# Mutating a minibinder against an LppP/LprE family lipoprotein

Target, an LppP/LprE family lipoprotein from an uncultured Corynebacterium species (possibly one domain of it): MKKKIPIMCMAFLLAVSLAPAQPVGAAEAPSQAKTAREEKSRSKCGTMSGPEALVASMYRVPGPGKNYRWDPTKADLTGYDPCQPFSWIVLRVAGATGSSPQQIMFFYRGEFVGRATKQAFGFSPTINRIATNKIKVTFTWAQNNEPNAKASGKAESVYTLMPASKTVRHSGQLPPGVEPVYTE

Starting binder, 89 residues: DEKEKEYRSGKSLIKKILRNIKKGYKEDGDIEQAVNILEASIKFFRKTYPDSAFWVDKIEEYFDEFKEDGEDDPEELIEWIDEVLKRDN

This is the structural model for those sequences.
């Protein structure tokens, strides 16, 4: 049995040397690697903030009716995230009450892709992302003989983003008198 | 400078909004909605981008003159938008 282990040990040492060879001389400092990954993550995000996306896209939303004006300062931006494939903004009117017109604006990474309903709807909905490309909206309305404060009517809708076409599909129910946006 | 960066961002955004208002008007023909969106956007910019206020004030001043002279004329609105956009092209 030849004792040429020193040569194979040199090969092992070279492999070990290669593994730790760059920890000190690393131009690959952890901060650089972290920055590169953050930059790649940001490259998948839209560039607009919530306020920017809102006012840049408001022209795509029909007016709330003759006695109302959309007020972007009252919008709910908590559902907006330009790094998510599917997010939303709730647009509200000046001087709004519980039954005043609202509309949901949908975004693909900050690009406006649709609205929830043909006409503005009343009462604040509950909105949850239930999948990467799906948003569930629970609408409320005052049923017969109910005061607005005790509105108990519920309708659940699911909005599905089709990312290739940048279109939104709707399934489920809407409140009485609320019509869907055209599916074409 | 942070103030200069905010000024340039606000200017760039309002020009994007003007292009979108023009596009929406060409699609819908609704002059009243175009005017309302512009007014709402100016108000929103004053609140959100205070360092851009000079540029927003200047745009609002020109828009007030437009409203006085021919607020119902869609060609005048479009020409006004085009003049504002042309200044940086």
């Amino acid at each position: 049995m030849k004792k040429k282990i020193p040569i194979m040990c040199m090969a092992f040492l070279l492999a070990v040397s290669l593994a730790p060879a760059q920890p000190v001389g690393a131009a690959e400092a952890p901060s650089q690697a972290k920055t590169a990954r953050e930059e790649k993550s940001r490259s998948k995000c839209g560039t607009m903030s919530g306020p920017e996306a809102l006012v840049a896209s408001m022209y795509r939303v029909p007016g709330p009716g003759k006695n109302y004006r959309w007020d972007p300062t009252k919008a709910d931006l908590t559902g907006y995230d330009p790094c998510q494939p599917f997010s939303w903004i709730v647009l509200r009117v000046a001087g709004a009450t519980g039954s005043s017109p609202q509309q949901i604006m949908f975004f693909y990474r900050g690009e406006f892709v649709g609205r929830a309903t043909k006409q503005a709807f009343g009462f604040s909905p509950t909105i949850n992302r239930i999948a990467t490309n799906k948003i569930k909206v629970t609408f409320t309305w005052a049923q017969n003989n109910e005061p607005n404060a005790k509105a108990s009517g519920k309708a659940e809708s699911v909005y599905t983003l089709m990312p290739a076409s940048k279109t939104v599909r709707h399934s489920g129910q809407l409140p009485p008198g609320v019509e869907p946006v055209y599916t074409e | 400078d942070e103030k200069e960066k905010e000024y340039r961002s606000g200017k760039s955004l309002i020009k994007k909004i003007l292009r979108n208002i023009k596009k929406g008007y060409k699609e819908d023909g609704d002059i009243e909605q175009a005017v309302n969106i512009l007014e709402a956007s100016i108000k929103f910019f004053r609140k959100t981008y205070p360092d851009s206020a000079f540029w927003v004030d200047k745009i609002e001043e020109y828009f007030d003159e437009f409203k006085e002279d021919g607020e119902d004329d869609p060609e005048e609105l479009i020409e006004w938008i085009d003049e504002v956009l042309k200044r940086d092209n």

The binder's first two helices cover a site running from the target's Met48 to Pro72. Binder Leu13, Ile17 and Phe44 lie against the target's Pro51, Glu52 and Val55, while Asn20 and Ile37 meet target Tyr59. Binder Gln33 and Asn36 hydrogen-bond to the neighboring target loop. All structures and binding changes here are computed predictions, not measurements.

Each variant mutates the working design, the best binder so far, and is compared with it.

## Phenylalanine 44 to lysine

If the binder takes on phenylalanine 44 to lysine, its engagement with the target will likely be impaired. Phe44, in helix 2, rests on the target's Pro51 and Val55, but the variant cannot be placed reliably. A charge probably suits this nonpolar patch poorly.

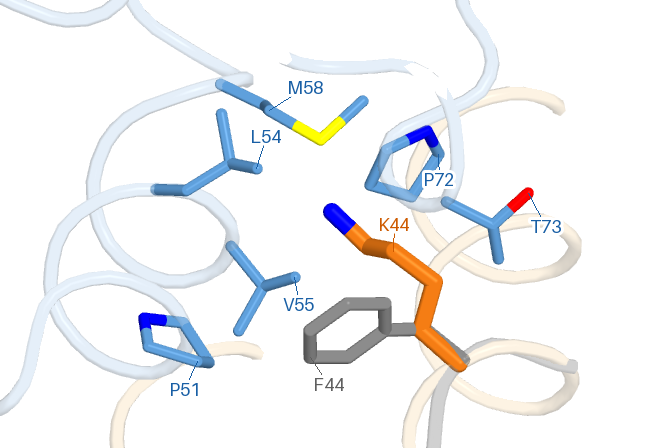
Phenylalanine 44 (gray) to lysine (orange), overlaid on the earlier pose near target Pro51 and Val55 (blue). Each close-up shows one of several predicted models, with close polar atoms joined by dashes; a bond that most other predictions lack is treated as absent in the text.

## Asparagine 20 to tyrosine

Asparagine 20 to tyrosine gives a predicted affinity loss. Asn20, in helix 1, hydrogen-bonds to the backbone of target Ala56 and leans on Tyr59. The variant has no dependable pose, perhaps because the ring is too large.

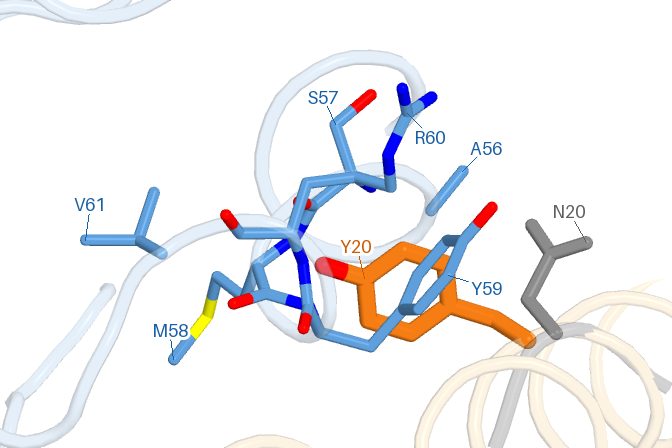
Asparagine 20 to tyrosine, overlaid on the earlier pose near target Ala56 and Tyr59.

## Asparagine 20 to phenylalanine

The binder is changed by asparagine 20 to phenylalanine, and the modelled result is weaker binding. Placement is again uncertain. Rings fare badly with or without a hydroxyl, which points to bulk as the problem.

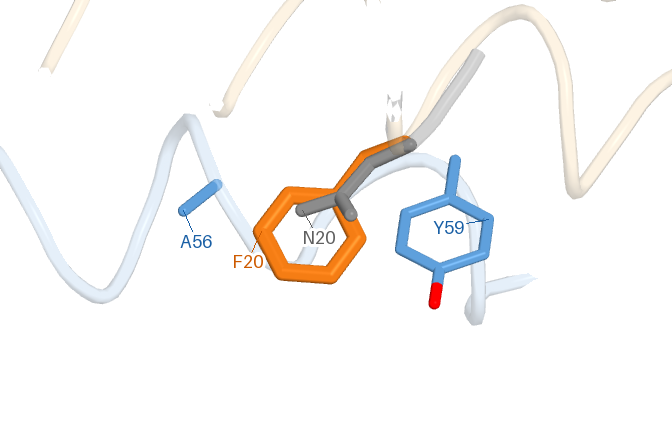
Asparagine 20 to phenylalanine, overlaid on the earlier pose beside target Ala56 and Tyr59.

## Leucine 13 to arginine, asparagine 20 to serine, glutamine 33 to arginine, phenylalanine 44 to asparagine

These four mutations are expected to make the binder bind worse. All replace interface residues, including Leu13 against target Glu52. No trustworthy pose emerges, and the blame cannot be divided.

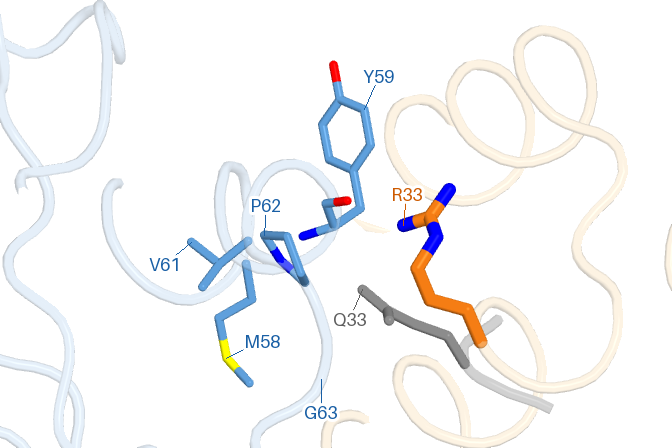
Glutamine 33 to arginine, overlaid on the earlier pose near target Val61, Pro62 and Gly63.

## Lysine 23 to arginine

With lysine 23 to arginine, engagement will likely be preserved. Lys23, in helix 1, only grazes target Tyr59, whereas arginine hydrogen-bonds to it. The new bond brings no evident benefit, and the mutation is not kept.

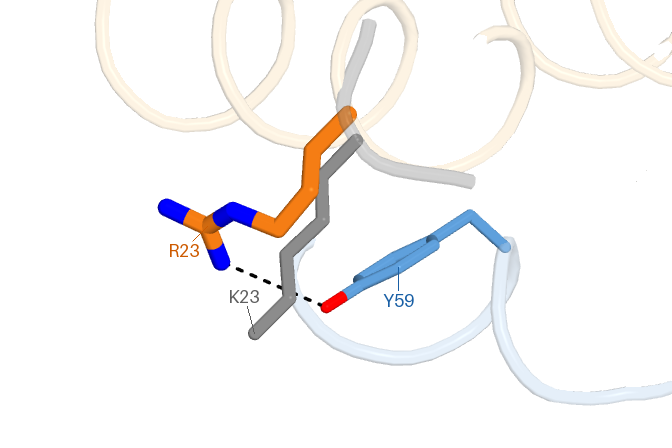
Lysine 23 to arginine, beside target Tyr59.

## Glutamine 33 to methionine

Glutamine 33 to methionine lowers predicted affinity and leaves the pose unresolved. Gln33, in helix 2, hydrogen-bonds to the backbone of target Val61 and Gly63. Methionine has similar length but no amide, suggesting that this loop needs a polar partner. The starting binder remains the working design.

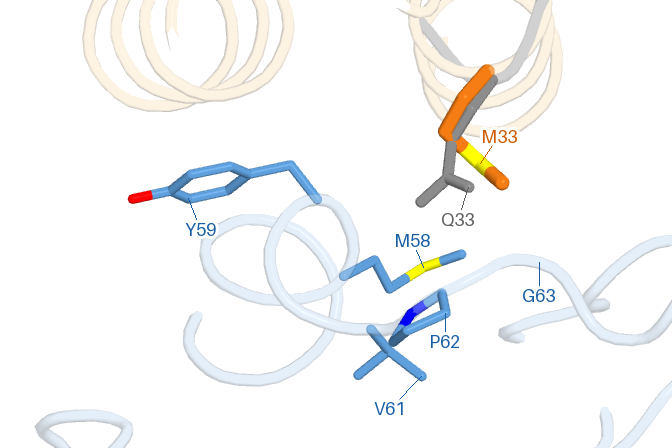
Glutamine 33 to methionine, overlaid on the earlier pose near target Val61 and Gly63.

## Serine 9 to lysine, glycine 24 to histidine, glutamine 33 to histidine, phenylalanine 44 to methionine

The binder receives these four mutations, and a large enhancement of predicted binding follows. In helix 1, Lys9 forms a salt bridge with target Glu52 where serine had no lasting contact, and His24 settles against target Tyr59, which glycine only brushed.

In helix 2, His33 keeps the backbone bond to target Val61 and lies against Pro62 and Gly63. Met44 retains the target's Pro51 and Val55 and also reaches Pro72 and Thr73. The pose shifts, and no single mutation can claim the gain. This becomes the working design.

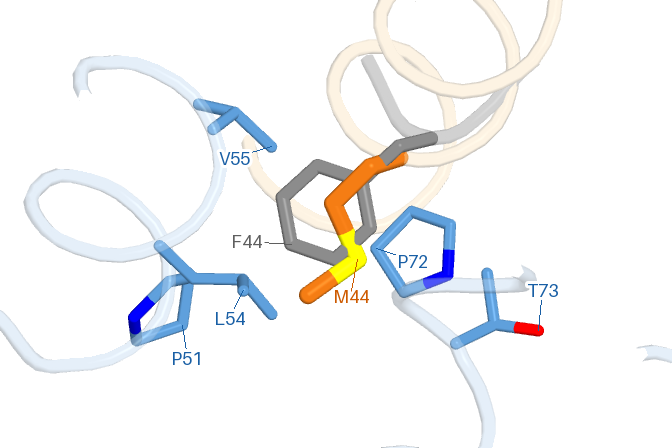
Phenylalanine 44 to methionine, among target Pro51, Val55, Pro72 and Thr73.

## Methionine 44 to leucine

Methionine 44 to leucine is predicted to make the binder bind far worse. Leucine keeps target Pro51, Val55 and Pro72 and adds Leu54, but loses Thr73. The binder moves, and its Lys16 leaves target Met48. Both side chains are hydrophobic, so the shorter, branched shape is the likely fault.

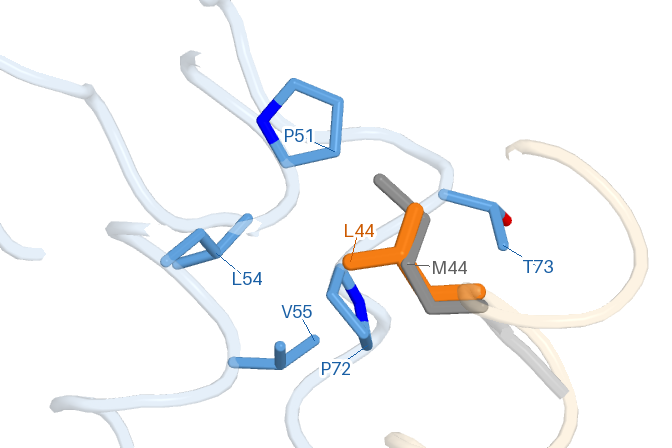
Methionine 44 to leucine, among target Pro51, Leu54, Val55, Pro72 and Thr73.

## Alanine 40 to glycine

If the binder takes on alanine 40 to glycine, engagement will likely be enhanced. Ala40, in helix 2, presses on target Pro72, which glycine scarcely reaches. As the pose adjusts, binder His33 gains a backbone bond to target Gly63, and binder Asn36 loses its bond to target Arg69. Removing the methyl may let the helix seat better. Gly40 joins the working design.

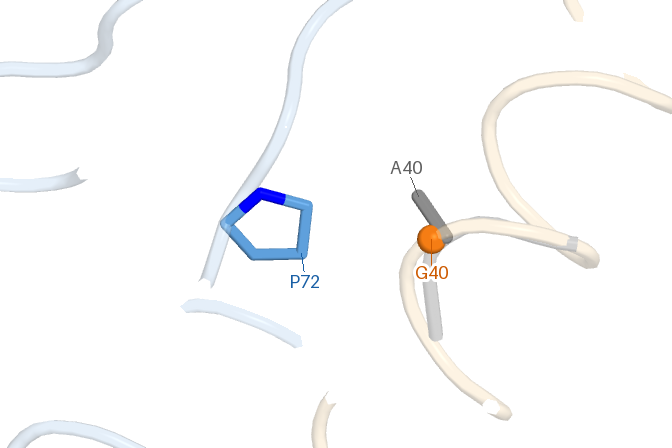
Alanine 40 to glycine beside target Pro72, with the old binder overlaid on the new pose.

## Lysine 11 to proline

Lysine 11 to proline leaves predicted affinity about level. Neither residue holds a contact with the target from this spot in helix 1, though the pose shifts. Proline tends to disrupt helices, and it is not carried forward.

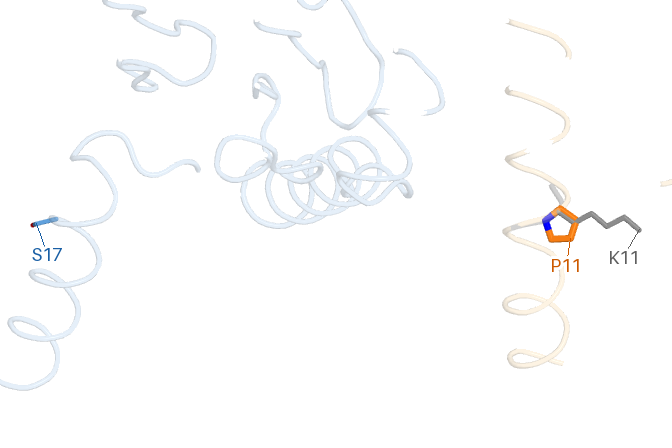
Lysine 11 to proline, near target Ser17.

## Tyrosine 62 to glutamate

The binder is changed by tyrosine 62 to glutamate, with no net effect on computed binding. Helix 3 gives up its contact with target Ile5. In the shifted pose, binder Asn20 and His24 gain backbone bonds to target Ala56 and Tyr59, respectively. Binder Tyr25 loses its bond to that Tyr59 backbone, and His33 leaves target Pro62. These changes may cancel, and Tyr62 stays.

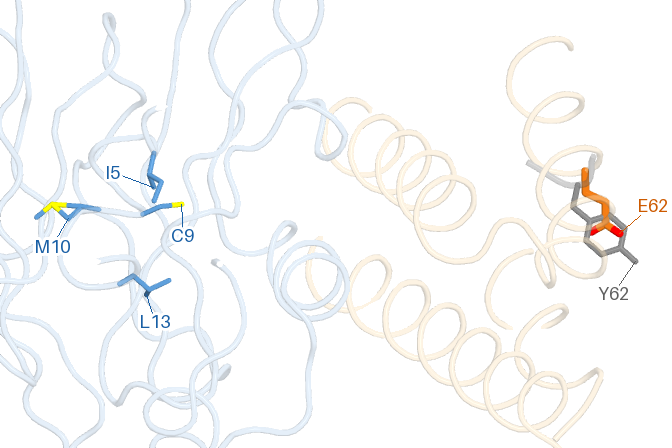
Tyrosine 62 to glutamate, near target Ile5 and Cys9.

## Lysine 47 to phenylalanine, tyrosine 49 to alanine, glutamate 83 to glutamine, arginine 87 to glutamine

Together these mutations are expected to weaken binding. Phe47 meets target Thr73 more fully than lysine does, but Ala49, in a loop, loses tyrosine's hydrogen bond and packing with target Glu52. Positions 83 and 87, in helix 4, have little contact before or after. The pose moves, parting binder Tyr25 from its bond to target Tyr59 and His33 from target Pro62. No one cause is isolated, and the variant is dropped.

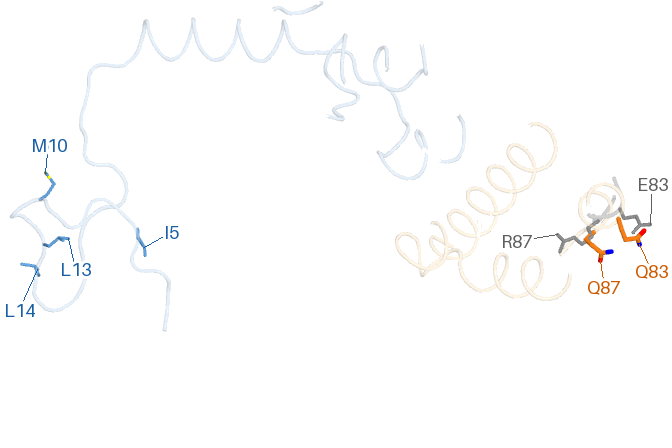
Glutamate 83 to glutamine and arginine 87 to glutamine, near target Ile5, Met10 and Leu13.

## Threonine 48 to methionine

With threonine 48 to methionine, engagement will likely improve. Binder Thr48, at the end of helix 2, contacts only target Pro51, while methionine extends across Glu52 and Val55 too. The wider coverage seems to outweigh the loss of binder Tyr49's hydrogen bond to target Glu52 as the pose shifts. Met48 enters the working design.

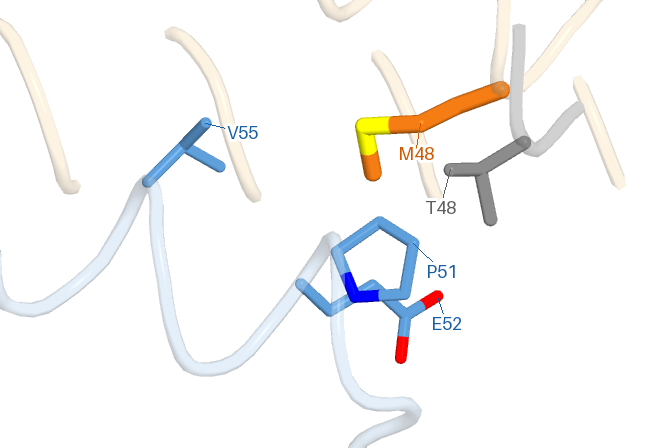
Threonine 48 to methionine, against target Pro51, Glu52 and Val55.

## Arginine 8 to glutamate

Arginine 8 to glutamate yields roughly equal predicted affinity, despite a shifted pose. Neither side chain engages the target steadily from helix 1, which may explain why reversing the charge matters little. Arg8 is retained.

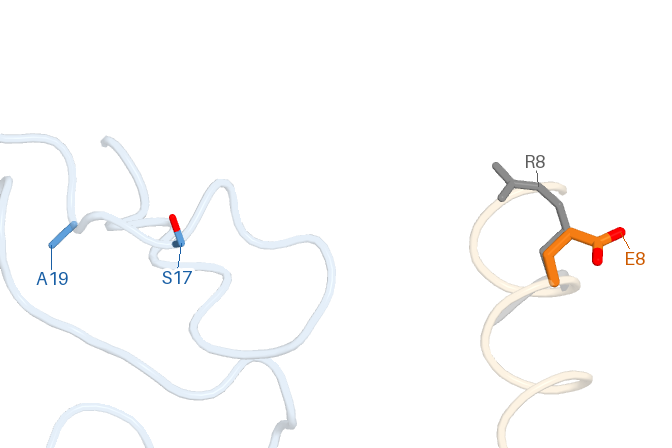
Arginine 8 to glutamate, near target Ser17 and Ala19.

## Tyrosine 7 to histidine, tyrosine 62 to lysine, arginine 87 to glutamate, aspartate 88 to asparagine

The binder receives these four mutations, and modelled binding hardly changes. Binder Tyr62's contacts with target Pro6 and Cys9 vanish, as do the faint ones from Tyr7 and Arg87. Position 88 stays clear of the target. As the binder shifts, its Tyr25 loses the bond to target Tyr59 and its Ser41 leaves target Val55. The contacts do not explain why this costs so little. None of the mutations is kept.

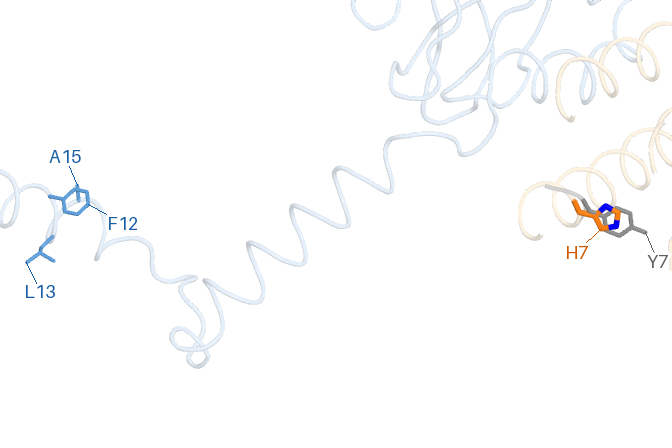
Tyrosine 7 to histidine, near target Phe12, Leu13 and Ala15.

## Methionine 44 to glutamine

Methionine 44 to glutamine is predicted to make the binder bind about the same. Glutamine keeps target Pro51, Val55, Pro72 and Thr73 and adds a backbone bond to Pro72. With the pose shifted, binder Tyr49 regains its bond to target Glu52. Set beside the leucine and lysine variants, this suggests that a slender, uncharged chain matters more here than hydrophobicity. Met44 stays.

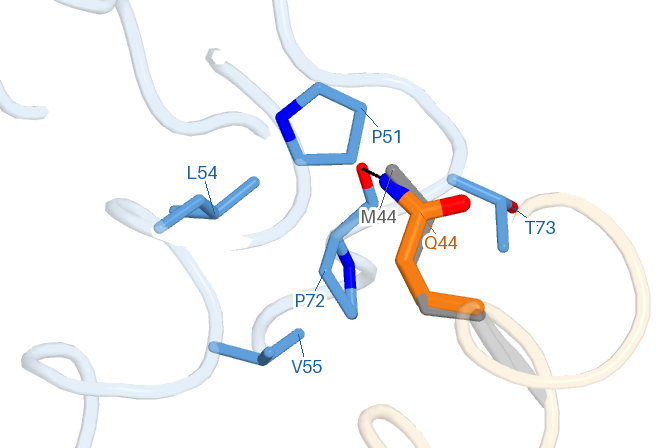
Methionine 44 to glutamine, among target Pro51, Val55, Pro72 and Thr73.

## Histidine 24 to tyrosine, lysine 47 to arginine, methionine 48 to asparagine, glutamate 83 to aspartate

If the binder takes on these mutations, engagement will likely be impaired. Tyr24 still rests on target Tyr59, Arg47 adds a backbone bond to target Thr73, and position 83 remains out of contact. Asn48 keeps only target Pro51, giving up Glu52 and Val55. The pose changes, with binder Tyr49 regaining target Glu52 and Tyr25 losing its bond to target Tyr59. Shortening position 48 is a plausible but unproven cause. The variant is set aside.

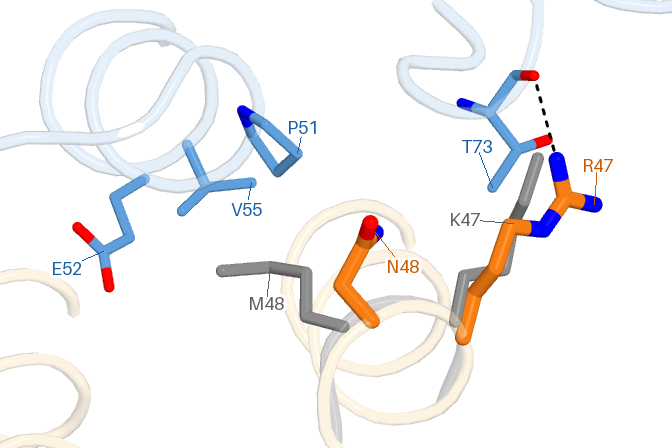
Methionine 48 to asparagine and lysine 47 to arginine, beside target Pro51, Glu52, Val55 and Thr73.

## Glutamate 4 to isoleucine

Glutamate 4 to isoleucine leaves predicted affinity essentially unchanged. Glu4, early in helix 1, skims target Val16, and isoleucine finds no steady partner in the shifted pose. The working design stands.

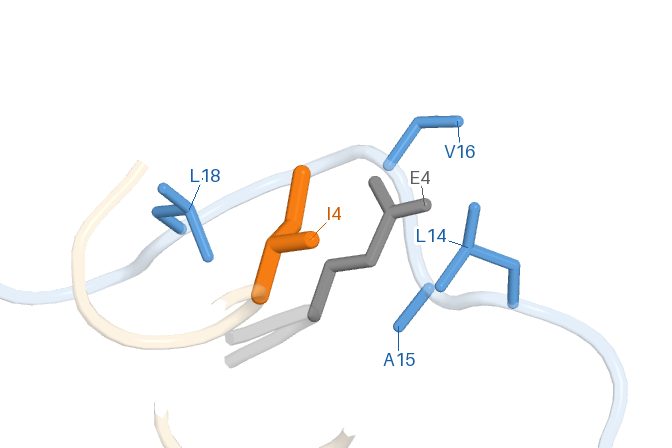
Glutamate 4 to isoleucine near target Val16, with the old binder overlaid on the new pose.

## What this target wants from a binder

The best design carries Lys9, His24, His33, Gly40, Met44 and Met48. It is predicted to bind far better than the starting binder, with a confidently modelled interface.

Final sequence: DEKEKEYRKGKSLIKKILRNIKKHYKEDGDIEHAVNILEGSIKMFRKMYPDSAFWVDKIEEYFDEFKEDGEDDPEELIEWIDEVLKRDN

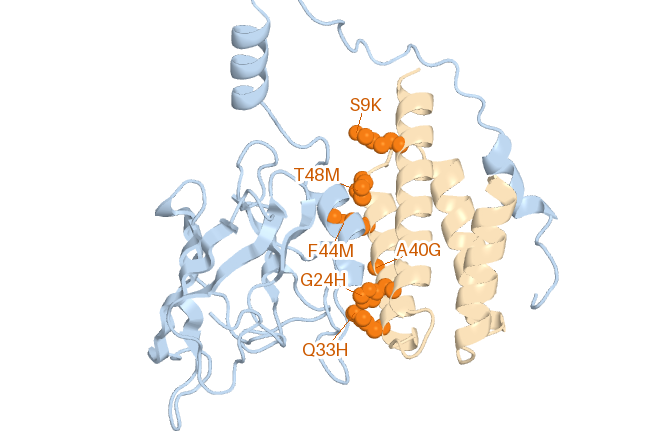
The final complex, with the target pale blue, the binder pale orange and the mutated side chains as orange spheres.

The predictions favor covering the target's Pro51, Val55, Pro72 and Thr73 with long, flexible, uncharged side chains: methionine or glutamine at binder position 44 and methionine at 48. Binder Leu13 and Ile17 complete the cover of target Val55, and glycine is preferred to alanine at 40.

Around target Tyr59, the favored design places Asn20, His24, Tyr25 and Ile37. Binder position 33 appears to need a hydrogen-bonding partner, such as histidine, for the backbone of target Val61 and Gly63. Binder Lys9 and Lys43 pair with target Glu52 and Asp71, though neither is tested alone.

The predictions disfavor aromatic rings at binder position 20, methionine at 33, and lysine or especially leucine at 44. Mutations at 4, 8, 11, 23 and 62 offer little, and an extra hydrogen bond alone does not reliably improve predicted binding.